# Substitutions in a nanobody designed against 7,8-dihydroneopterin aldolase

The target is a bacterial 7,8-dihydroneopterin aldolase.

Target sequence: MSRDVIRMTNMSFYGHHGVDDSERELGGRFSLDVELYCDLRAAGRSDSLHDTVDYKAVYELVRQVEAGCNYKLLEALVHDVAQAVLSRFVVDAVTVRARKQSVPLGGLIDHTEIEIHRTRSDLET

Starting nanobody sequence: EVQLVESGGGLVQPGRSLTLSCAASGFTIKLALMGWYRQAPGKQRELVAAIELFTPTYADSVKGRFTISRDNAKNSIYLQMNSLRPEDTALYYCARMMGAGPNLRVTYWGQGTQVTVSS

In silico complex, binder last:
Amino acid sequence: MSRDVIRMTNMSFYGHHGVDDSERELGGRFSLDVELYCDLRAAGRSDSLHDTVDYKAVYELVRQVEAGCNYKLLEALVHDVAQAVLSRFVVDAVTVRARKQSVPLGGLIDHTEIEIHRTRSDLET
Amino acid sequence: EVQLVESGGGLVQPGRSLTLSCAASGFTIKLALMGWYRQAPGKQRELVAAIELFTPTYADSVKGRFTISRDNAKNSIYLQMNSLRPEDTALYYCARMMGAGPNLRVTYWGQGTQVTVSS
Repeated sequence: MSRDVIRMTNMSFYGHHGVDDSERELGGRFSLDVELYCDLRAAGRSDSLHDTVDYKAVYELVRQVEAGCNYKLLEALVHDVAQAVLSRFVVDAVTVRARKQSVPLGGLIDHTEIEIHRTRSDLET
Repeated sequence: EVQLVESGGGLVQPGRSLTLSCAASGFTIKLALMGWYRQAPGKQRELVAAIELFTPTYADSVKGRFTISRDNAKNSIYLQMNSLRPEDTALYYCARMMGAGPNLRVTYWGQGTQVTVSS
């Protein structure tokens, strides 16, 4: 597994995710991080987009996954993001984090965050 | 094992319609980049249409006539081909792809289904 990483941090979305029907209807703010683990040496030597992962394409894919479904659980959202990234791009591994600030827990926290790490062997077949 | 099985090809008259189907097994198409290629006699395979999530793309030669779609419950993609022309005669292949832009490549091919547009 490569030690090199591309980080796309704090991609903010207004999404319709949550367990409660009213929560999904009204929507809320969510943030996503995506970390791509891949060897960056070829791109560093060539200065060529052909030798790296196009972050613009990754951002657009993440946006489409987030927009394409109303998830009940953040676990399902990050699962689909990871699967989509690994299905579309040649990377060794991906880390996906999702954050939700307005969690109805009956107490005070800053946010809830779900983080997963997936390798190419974790692609669903 | 990954399999892509096309169906729906046949002989049709110019101006008519066909729907091609591709059933996938061995992976879930929901989040995959899928597409249709075609190969006319004596020519190279060319991308006709692709779909990822809810975003389709089309070759210029088929825009406005062909529609790609996905049914995640049946793990299948479709190509609705309207206003068919003799130039659309080809072997049509279902494909799963990876990459983007110039790095786009096919990782799995189907066996193909023949479409013949003739009087």

All structures and effects on binding described here are computed predictions, and none comes from a laboratory measurement.

Trial 1. Binder glycine 26, a CDR1 residue that only grazes target Thr125, is changed to asparagine. The variant ranks about level with the starting design, which remains the parent sequence. Asn26 stays just as marginal to Thr125, suggesting that this position lies at the edge of the interface.

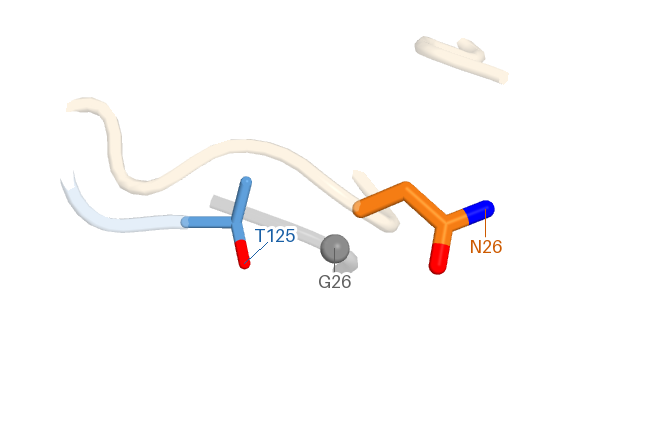
Glycine 26 to asparagine near target Thr125, with the old residue in gray, the new side chain in orange and the target in blue. The close-ups each come from a single predicted structure, whose polar contacts are dashed; the discussion ignores those that don't recur across predictions.

Trial 2. Threonine 55 to glutamate replaces a CDR2 side chain that hydrogen bonds to target Gln64. Predicted affinity decreases. The variant cannot be placed reliably on the target, so its contacts are unknown, but a longer, charged side chain may fit poorly where a small hydroxyl serves.

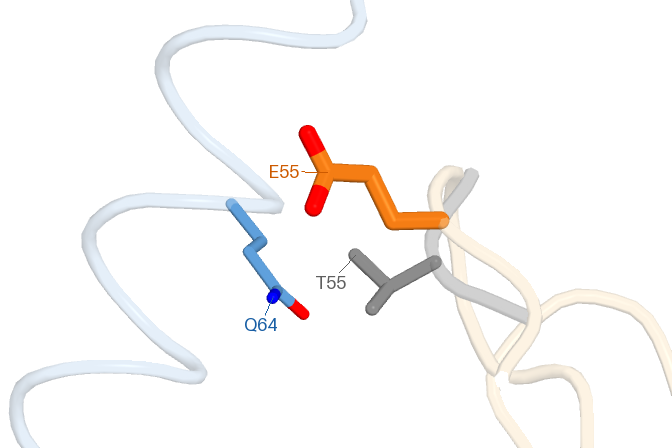
Threonine 55 to glutamate, with target Gln64.

Trial 3. Phenylalanine 27 to tyrosine in CDR1 is combined with leucine 53 to asparagine in CDR2. Phe27 brushes target Thr125, while Leu53 rests against target Gln64 and Val65. The pair underperforms in silico and yields no dependable binding geometry. Losing a nonpolar contact with the target helix is a plausible cause, although the two substitutions cannot be separated.

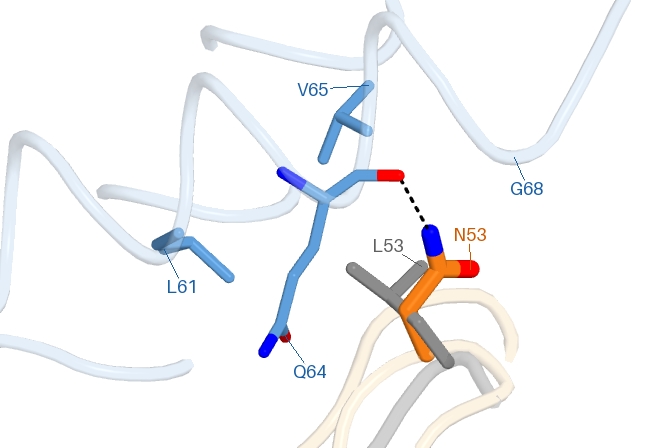
Leucine 53 to asparagine, with target Leu61, Gln64, Val65 and Gly68.

Trial 4. Threonine 55 to serine accompanies glycine 99 to glutamate in CDR3. Thr55 hydrogen bonds to target Gln64, and Gly99 bonds backbone to backbone with target Arg88. The variant ranks worse, and its placement is uncertain. Glutamate may crowd the close approach of the two backbones, or serine may serve less well than threonine.

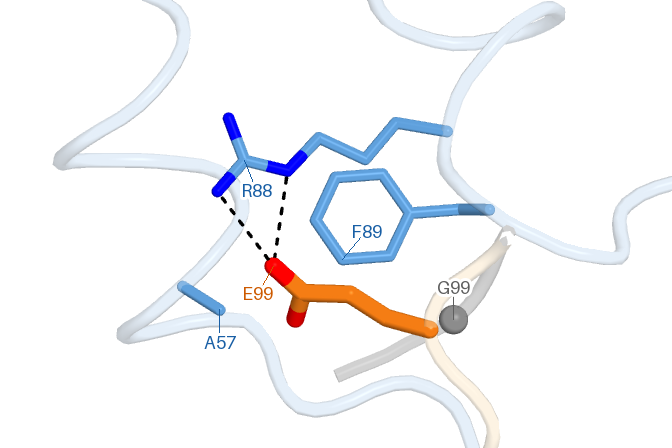
Glycine 99 to glutamate, with target Ala57, Arg88 and Phe89.

Trial 5. CDR3 receives proline 102 to glutamate and valine 106 to proline. Pro102 lies against target His50, whereas Val106 has no consistent target contact. Predicted affinity decreases, with no trustworthy model of the complex. Because proline restricts the backbone, removing one and introducing another may reshape the loop.

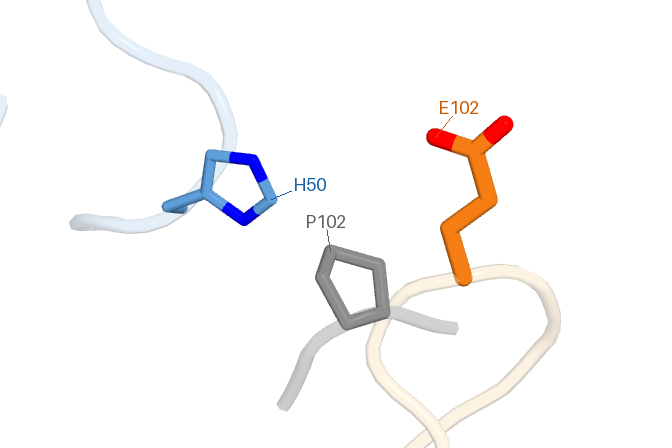
Proline 102 to glutamate, with target His50.

Trial 6. Lysine 30 to arginine alters the CDR1 residue that forms a salt bridge with target Asp80. The variant outperforms the parent sequence in silico and replaces it. Arg30 retains the salt bridge, so no new partner accounts for the gain. Its flat guanidinium group may meet the carboxylate with better hydrogen bond geometry than the lysine amine does.

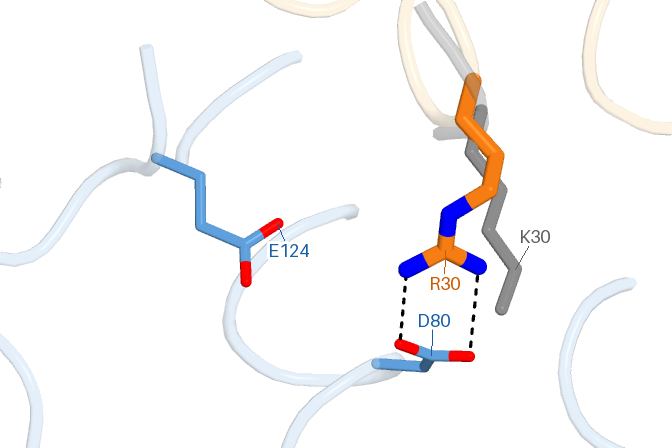
Lysine 30 to arginine, with target Asp80 and Glu124.

Trial 7. Alanine 100 to tyrosine and proline 102 to phenylalanine place aromatic rings in CDR3. In the current parent sequence, Ala100 lightly contacts target Ala57, Arg88 and Phe89, and Pro102 sits against target Leu49. The combination ranks worse. Tyr100 leans on Ala57 and Phe102 on target His50, but hydrogen bonds are lost from binder Thr55 to target Gln64 and from binder Asn103 to the Leu49 backbone. Accommodating the rings may displace other parts of the binder.

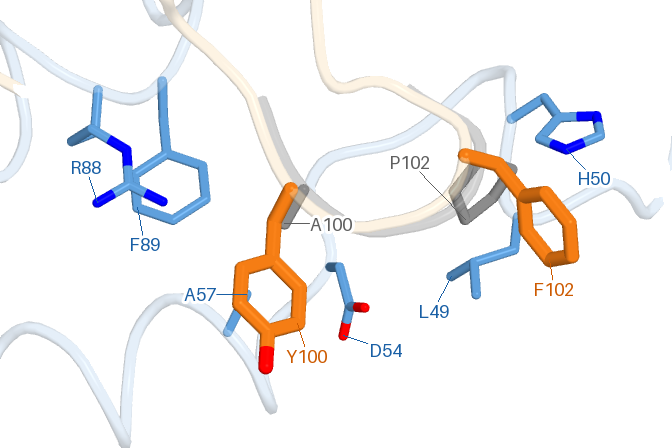
Alanine 100 to tyrosine and proline 102 to phenylalanine, with target Leu49, His50, Ala57, Arg88 and Phe89.

Trial 8. Leucine 33 to glutamine in CDR1 is paired with asparagine 103 to histidine in CDR3. Leu33 contacts target Arg88, while Asn103 rests on target His50 and hydrogen bonds to the target backbone at Leu49, His50 and Thr52. Predicted affinity decreases sharply, and no reliable bound arrangement emerges. Histidine may fail to reproduce the amide's hydrogen bonds, and glutamine may weaken nonpolar packing; either or both could be responsible.

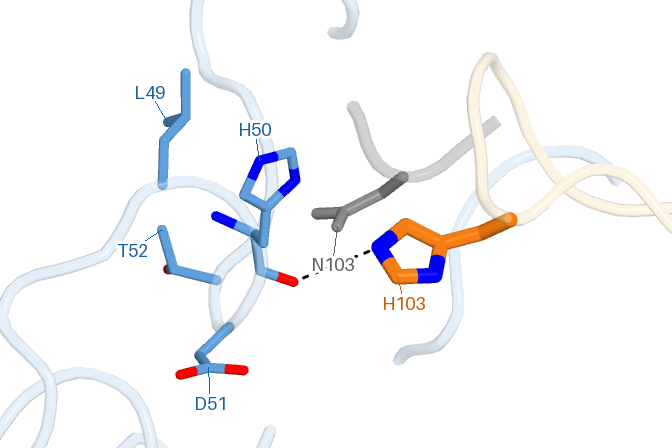
Asparagine 103 to histidine, with target Leu49, His50, Asp51 and Thr52.

Trial 9. Glycine 26 to leucine adds a hydrophobic side chain where CDR1 skims target Thr125. Predicted affinity is essentially unchanged, and the substitution is not retained. Leu26 makes only the same glancing contact, consistent with a peripheral position indifferent to polarity.

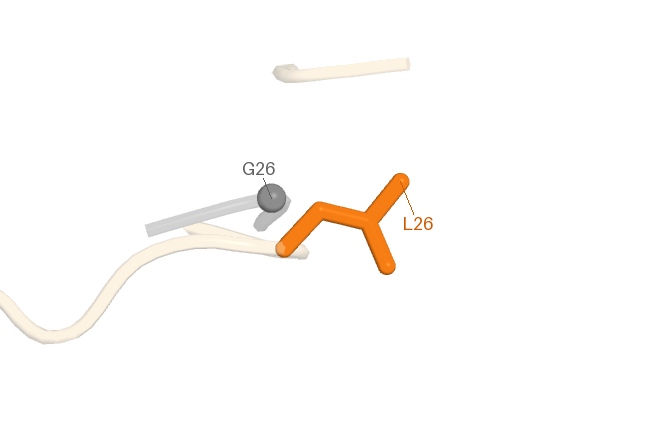
Glycine 26 to leucine, with no target residue near enough to be drawn.

Trial 10. Leucine 31 to threonine shortens a CDR1 side chain lying across Asp80, Gln83 and Ala84 of a target helix. The ranking holds about steady, and Leu31 stays. Thr31 keeps Gln83 and Ala84 but no longer reaches Asp80. Binder Phe54 gains contact with target Cys69, while binder Thr55 loses its hydrogen bond to target Gln64. These changes may offset one another, and that bond appears not to be indispensable.

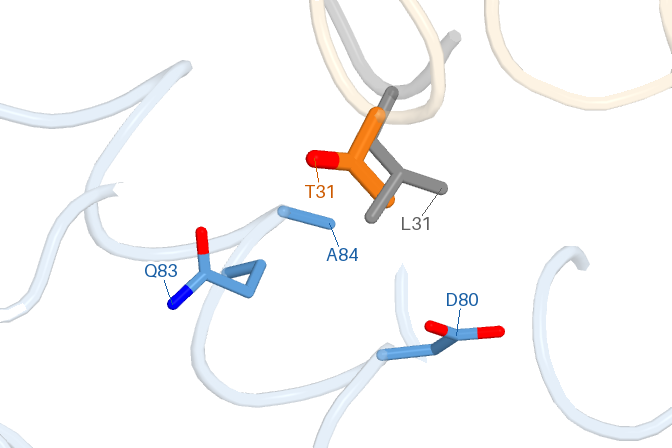
Leucine 31 to threonine, with target Asp80, Gln83 and Ala84.

Trial 11. Glycine 26 to glutamine is tested with leucine 53 to methionine. Gly26 scarcely reaches target Thr125, and Leu53 contacts target Gln64 and Val65. The variant roughly matches the parent sequence in silico and is not adopted. Gln26 remains peripheral. Met53 preserves both contacts and adds a backbone hydrogen bond to Gln64, which binder Phe54 now also touches. Another nonpolar side chain therefore seems acceptable at position 53.

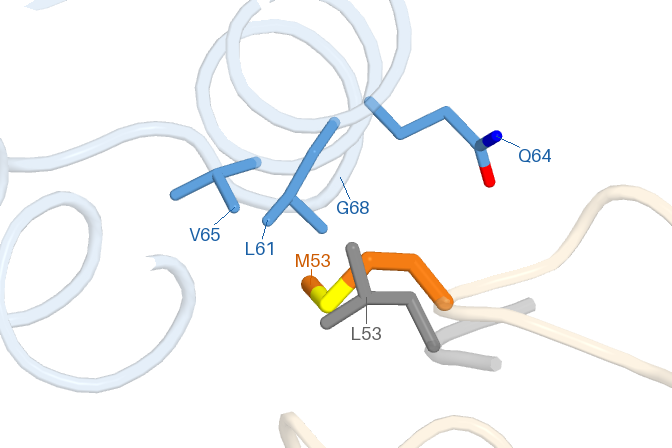
Leucine 53 to methionine, with target Leu61, Gln64, Val65 and Gly68.

Trial 12. Leucine 31 to phenylalanine and phenylalanine 54 to tryptophan enlarge residues in CDR1 and CDR2. Leu31 covers target Asp80, Gln83 and Ala84, and Phe54 lies over target Gly68. Predicted affinity increases, and both substitutions enter the parent sequence. The new rings keep the same partners, and binder Thr28 gains contact with target Glu124. Small residues such as Ala84 and Gly68 leave shallow helical surfaces that broader rings may cover more fully, though neither substitution can be credited alone.

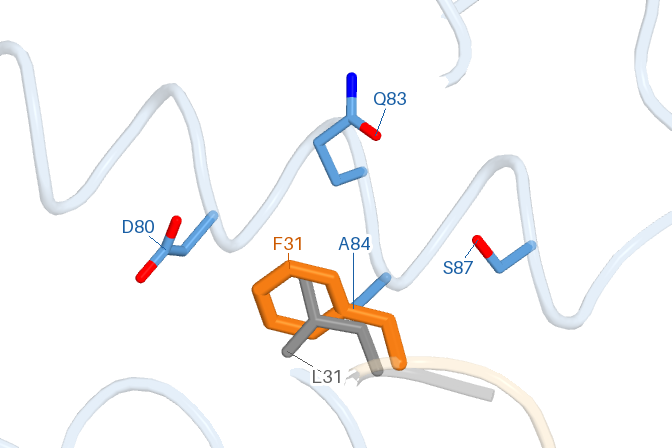
Leucine 31 to phenylalanine, with target Asp80, Gln83, Ala84 and Ser87.

Trial 13. Phenylalanine 31 to tryptophan and alanine 32 to tryptophan enlarge adjacent CDR1 residues. Phe31 rests on target Asp80, Gln83 and Ala84, while Ala32 has no stable partner. The variant underperforms in silico. Trp31 keeps those contacts, Trp32 reaches target Ser87, and binder Thr28 and Glu52 gain hydrogen bonds to the target's Thr125 backbone and Gln64, respectively. However, Thr28 loses its packing with target Glu124, Glu52 its packing with target Arg88, and binder Arg96 its hydrogen bond to the Ser87 backbone. The added bulk may force a less favorable fit.

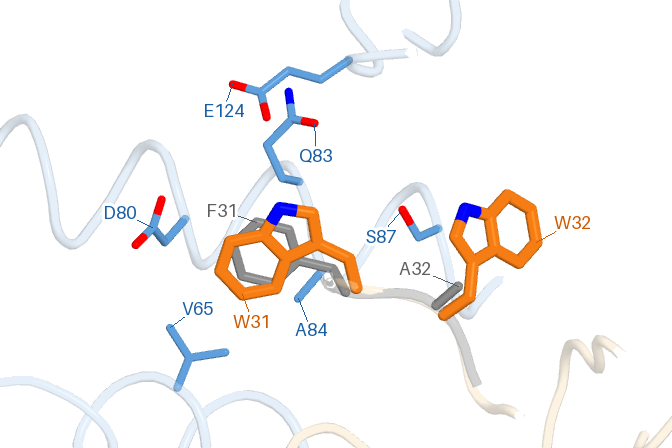
Phenylalanine 31 to tryptophan and alanine 32 to tryptophan, with target Asp80, Gln83, Ala84 and Ser87.

Trial 14. Methionine 98 to tyrosine changes a CDR3 residue nestled against target Arg88, Phe89 and Val90. The design ranks worse. Tyr98 retains these partners, adds target Ser87 and Arg120, and hydrogen bonds to the latter, while binder Thr28 loses its packing with target Glu124. The local contacts do not explain the decline; flexible methionine may conform to this surface better than a rigid ring.

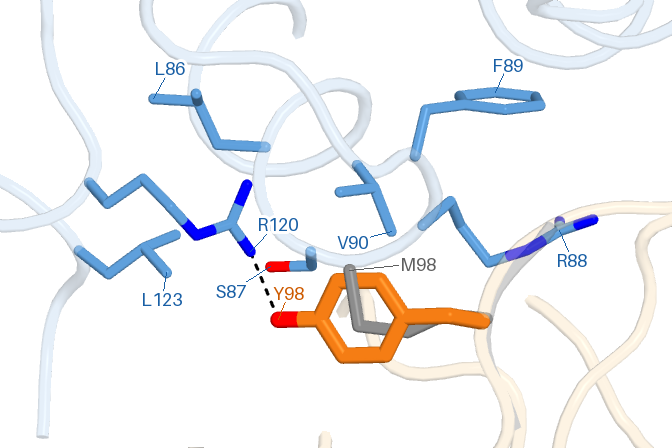
Methionine 98 to tyrosine, with target Ser87, Arg88, Phe89, Val90 and Arg120.

Trial 15. Proline 56 to threonine in CDR2 accompanies glycine 99 to alanine in CDR3. Pro56 has no persistent target contact, and Gly99 hydrogen bonds through its backbone to target Arg88. The variant ranks better and becomes the parent sequence. Ala99 keeps the bond between backbones and now presses against target Arg88 and Phe89. Thr56 finds no steady partner, but neighboring Trp54 and Thr55 gain backbone hydrogen bonds to target Gln64. Binder Leu33 and Leu53 lose their packing with target Arg88 and Val65, respectively, and binder Asn103 loses its bond to the target Leu49 backbone. The gain may reflect the added methyl group, a CDR2 backbone freed from proline, or both.

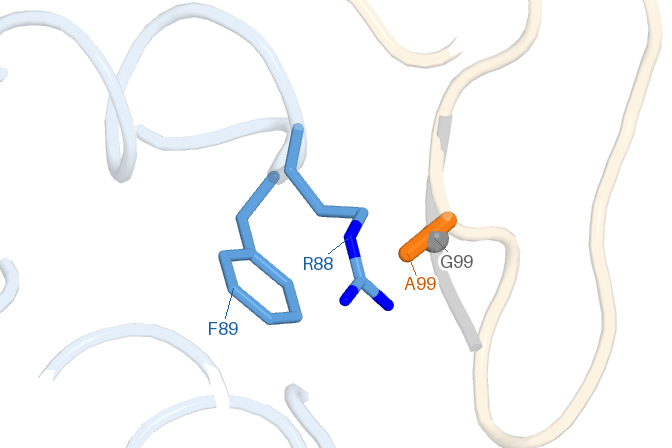
Glycine 99 to alanine, with target Arg88 and Phe89.

Trial 16. Threonine 28 to serine removes a methyl group from a CDR1 residue that touches target Glu124 and shares a backbone hydrogen bond with it. Predicted affinity stays about the same, and Thr28 is kept. Ser28 preserves both interactions, suggesting that the methyl group contributes little.

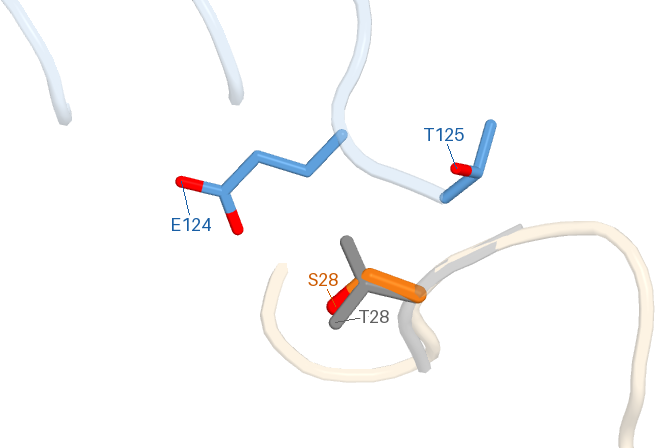
Threonine 28 to serine, with target Glu124 and Thr125.

The best design is that of trial 15, carrying Arg30, Phe31, Trp54, Thr56 and Ala99. It ranks far better than the starting design, and its interface is predicted with moderate confidence.

Final sequence: EVQLVESGGGLVQPGRSLTLSCAASGFTIRFALMGWYRQAPGKQRELVAAIELWTTTYADSVKGRFTISRDNAKNSIYLQMNSLRPEDTALYYCARMMAAGPNLRVTYWGQGTQVTVSS

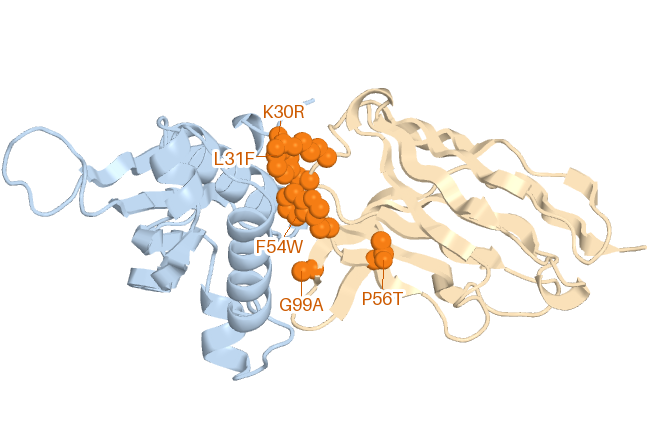
The final complex, with the target in pale blue, the binder in pale orange and side chains that differ from the start as orange spheres.

The predictions favor a binder that pairs charges with the target's helices: arginine at position 30 for target Asp80, with Glu52, never varied, opposite target Arg88. They favor phenylalanine at 31 together with tryptophan at 54, over target Ala84 and Gly68. Near target Gln64, they favor leucine or methionine at 53 and threonine at 55. Along target Arg88 to Val90, methionine at 98 and a small residue at 99 fare best, with Ala99 tested only alongside Thr56. Positions 26 and 28 tolerate the substitutions tried.

The predictions disfavor glutamate at binder position 55, tyrosine at 98, and paired bulky rings at 31 and 32 or at 100 and 102. On the weaker evidence of combined substitutions, they also argue against polar amides at 33 or 53, glutamate at 99, and replacing Pro102 or Asn103. Overall, they favor modest enlargement at existing contacts over bulk that reaches new target residues at the expense of established interactions.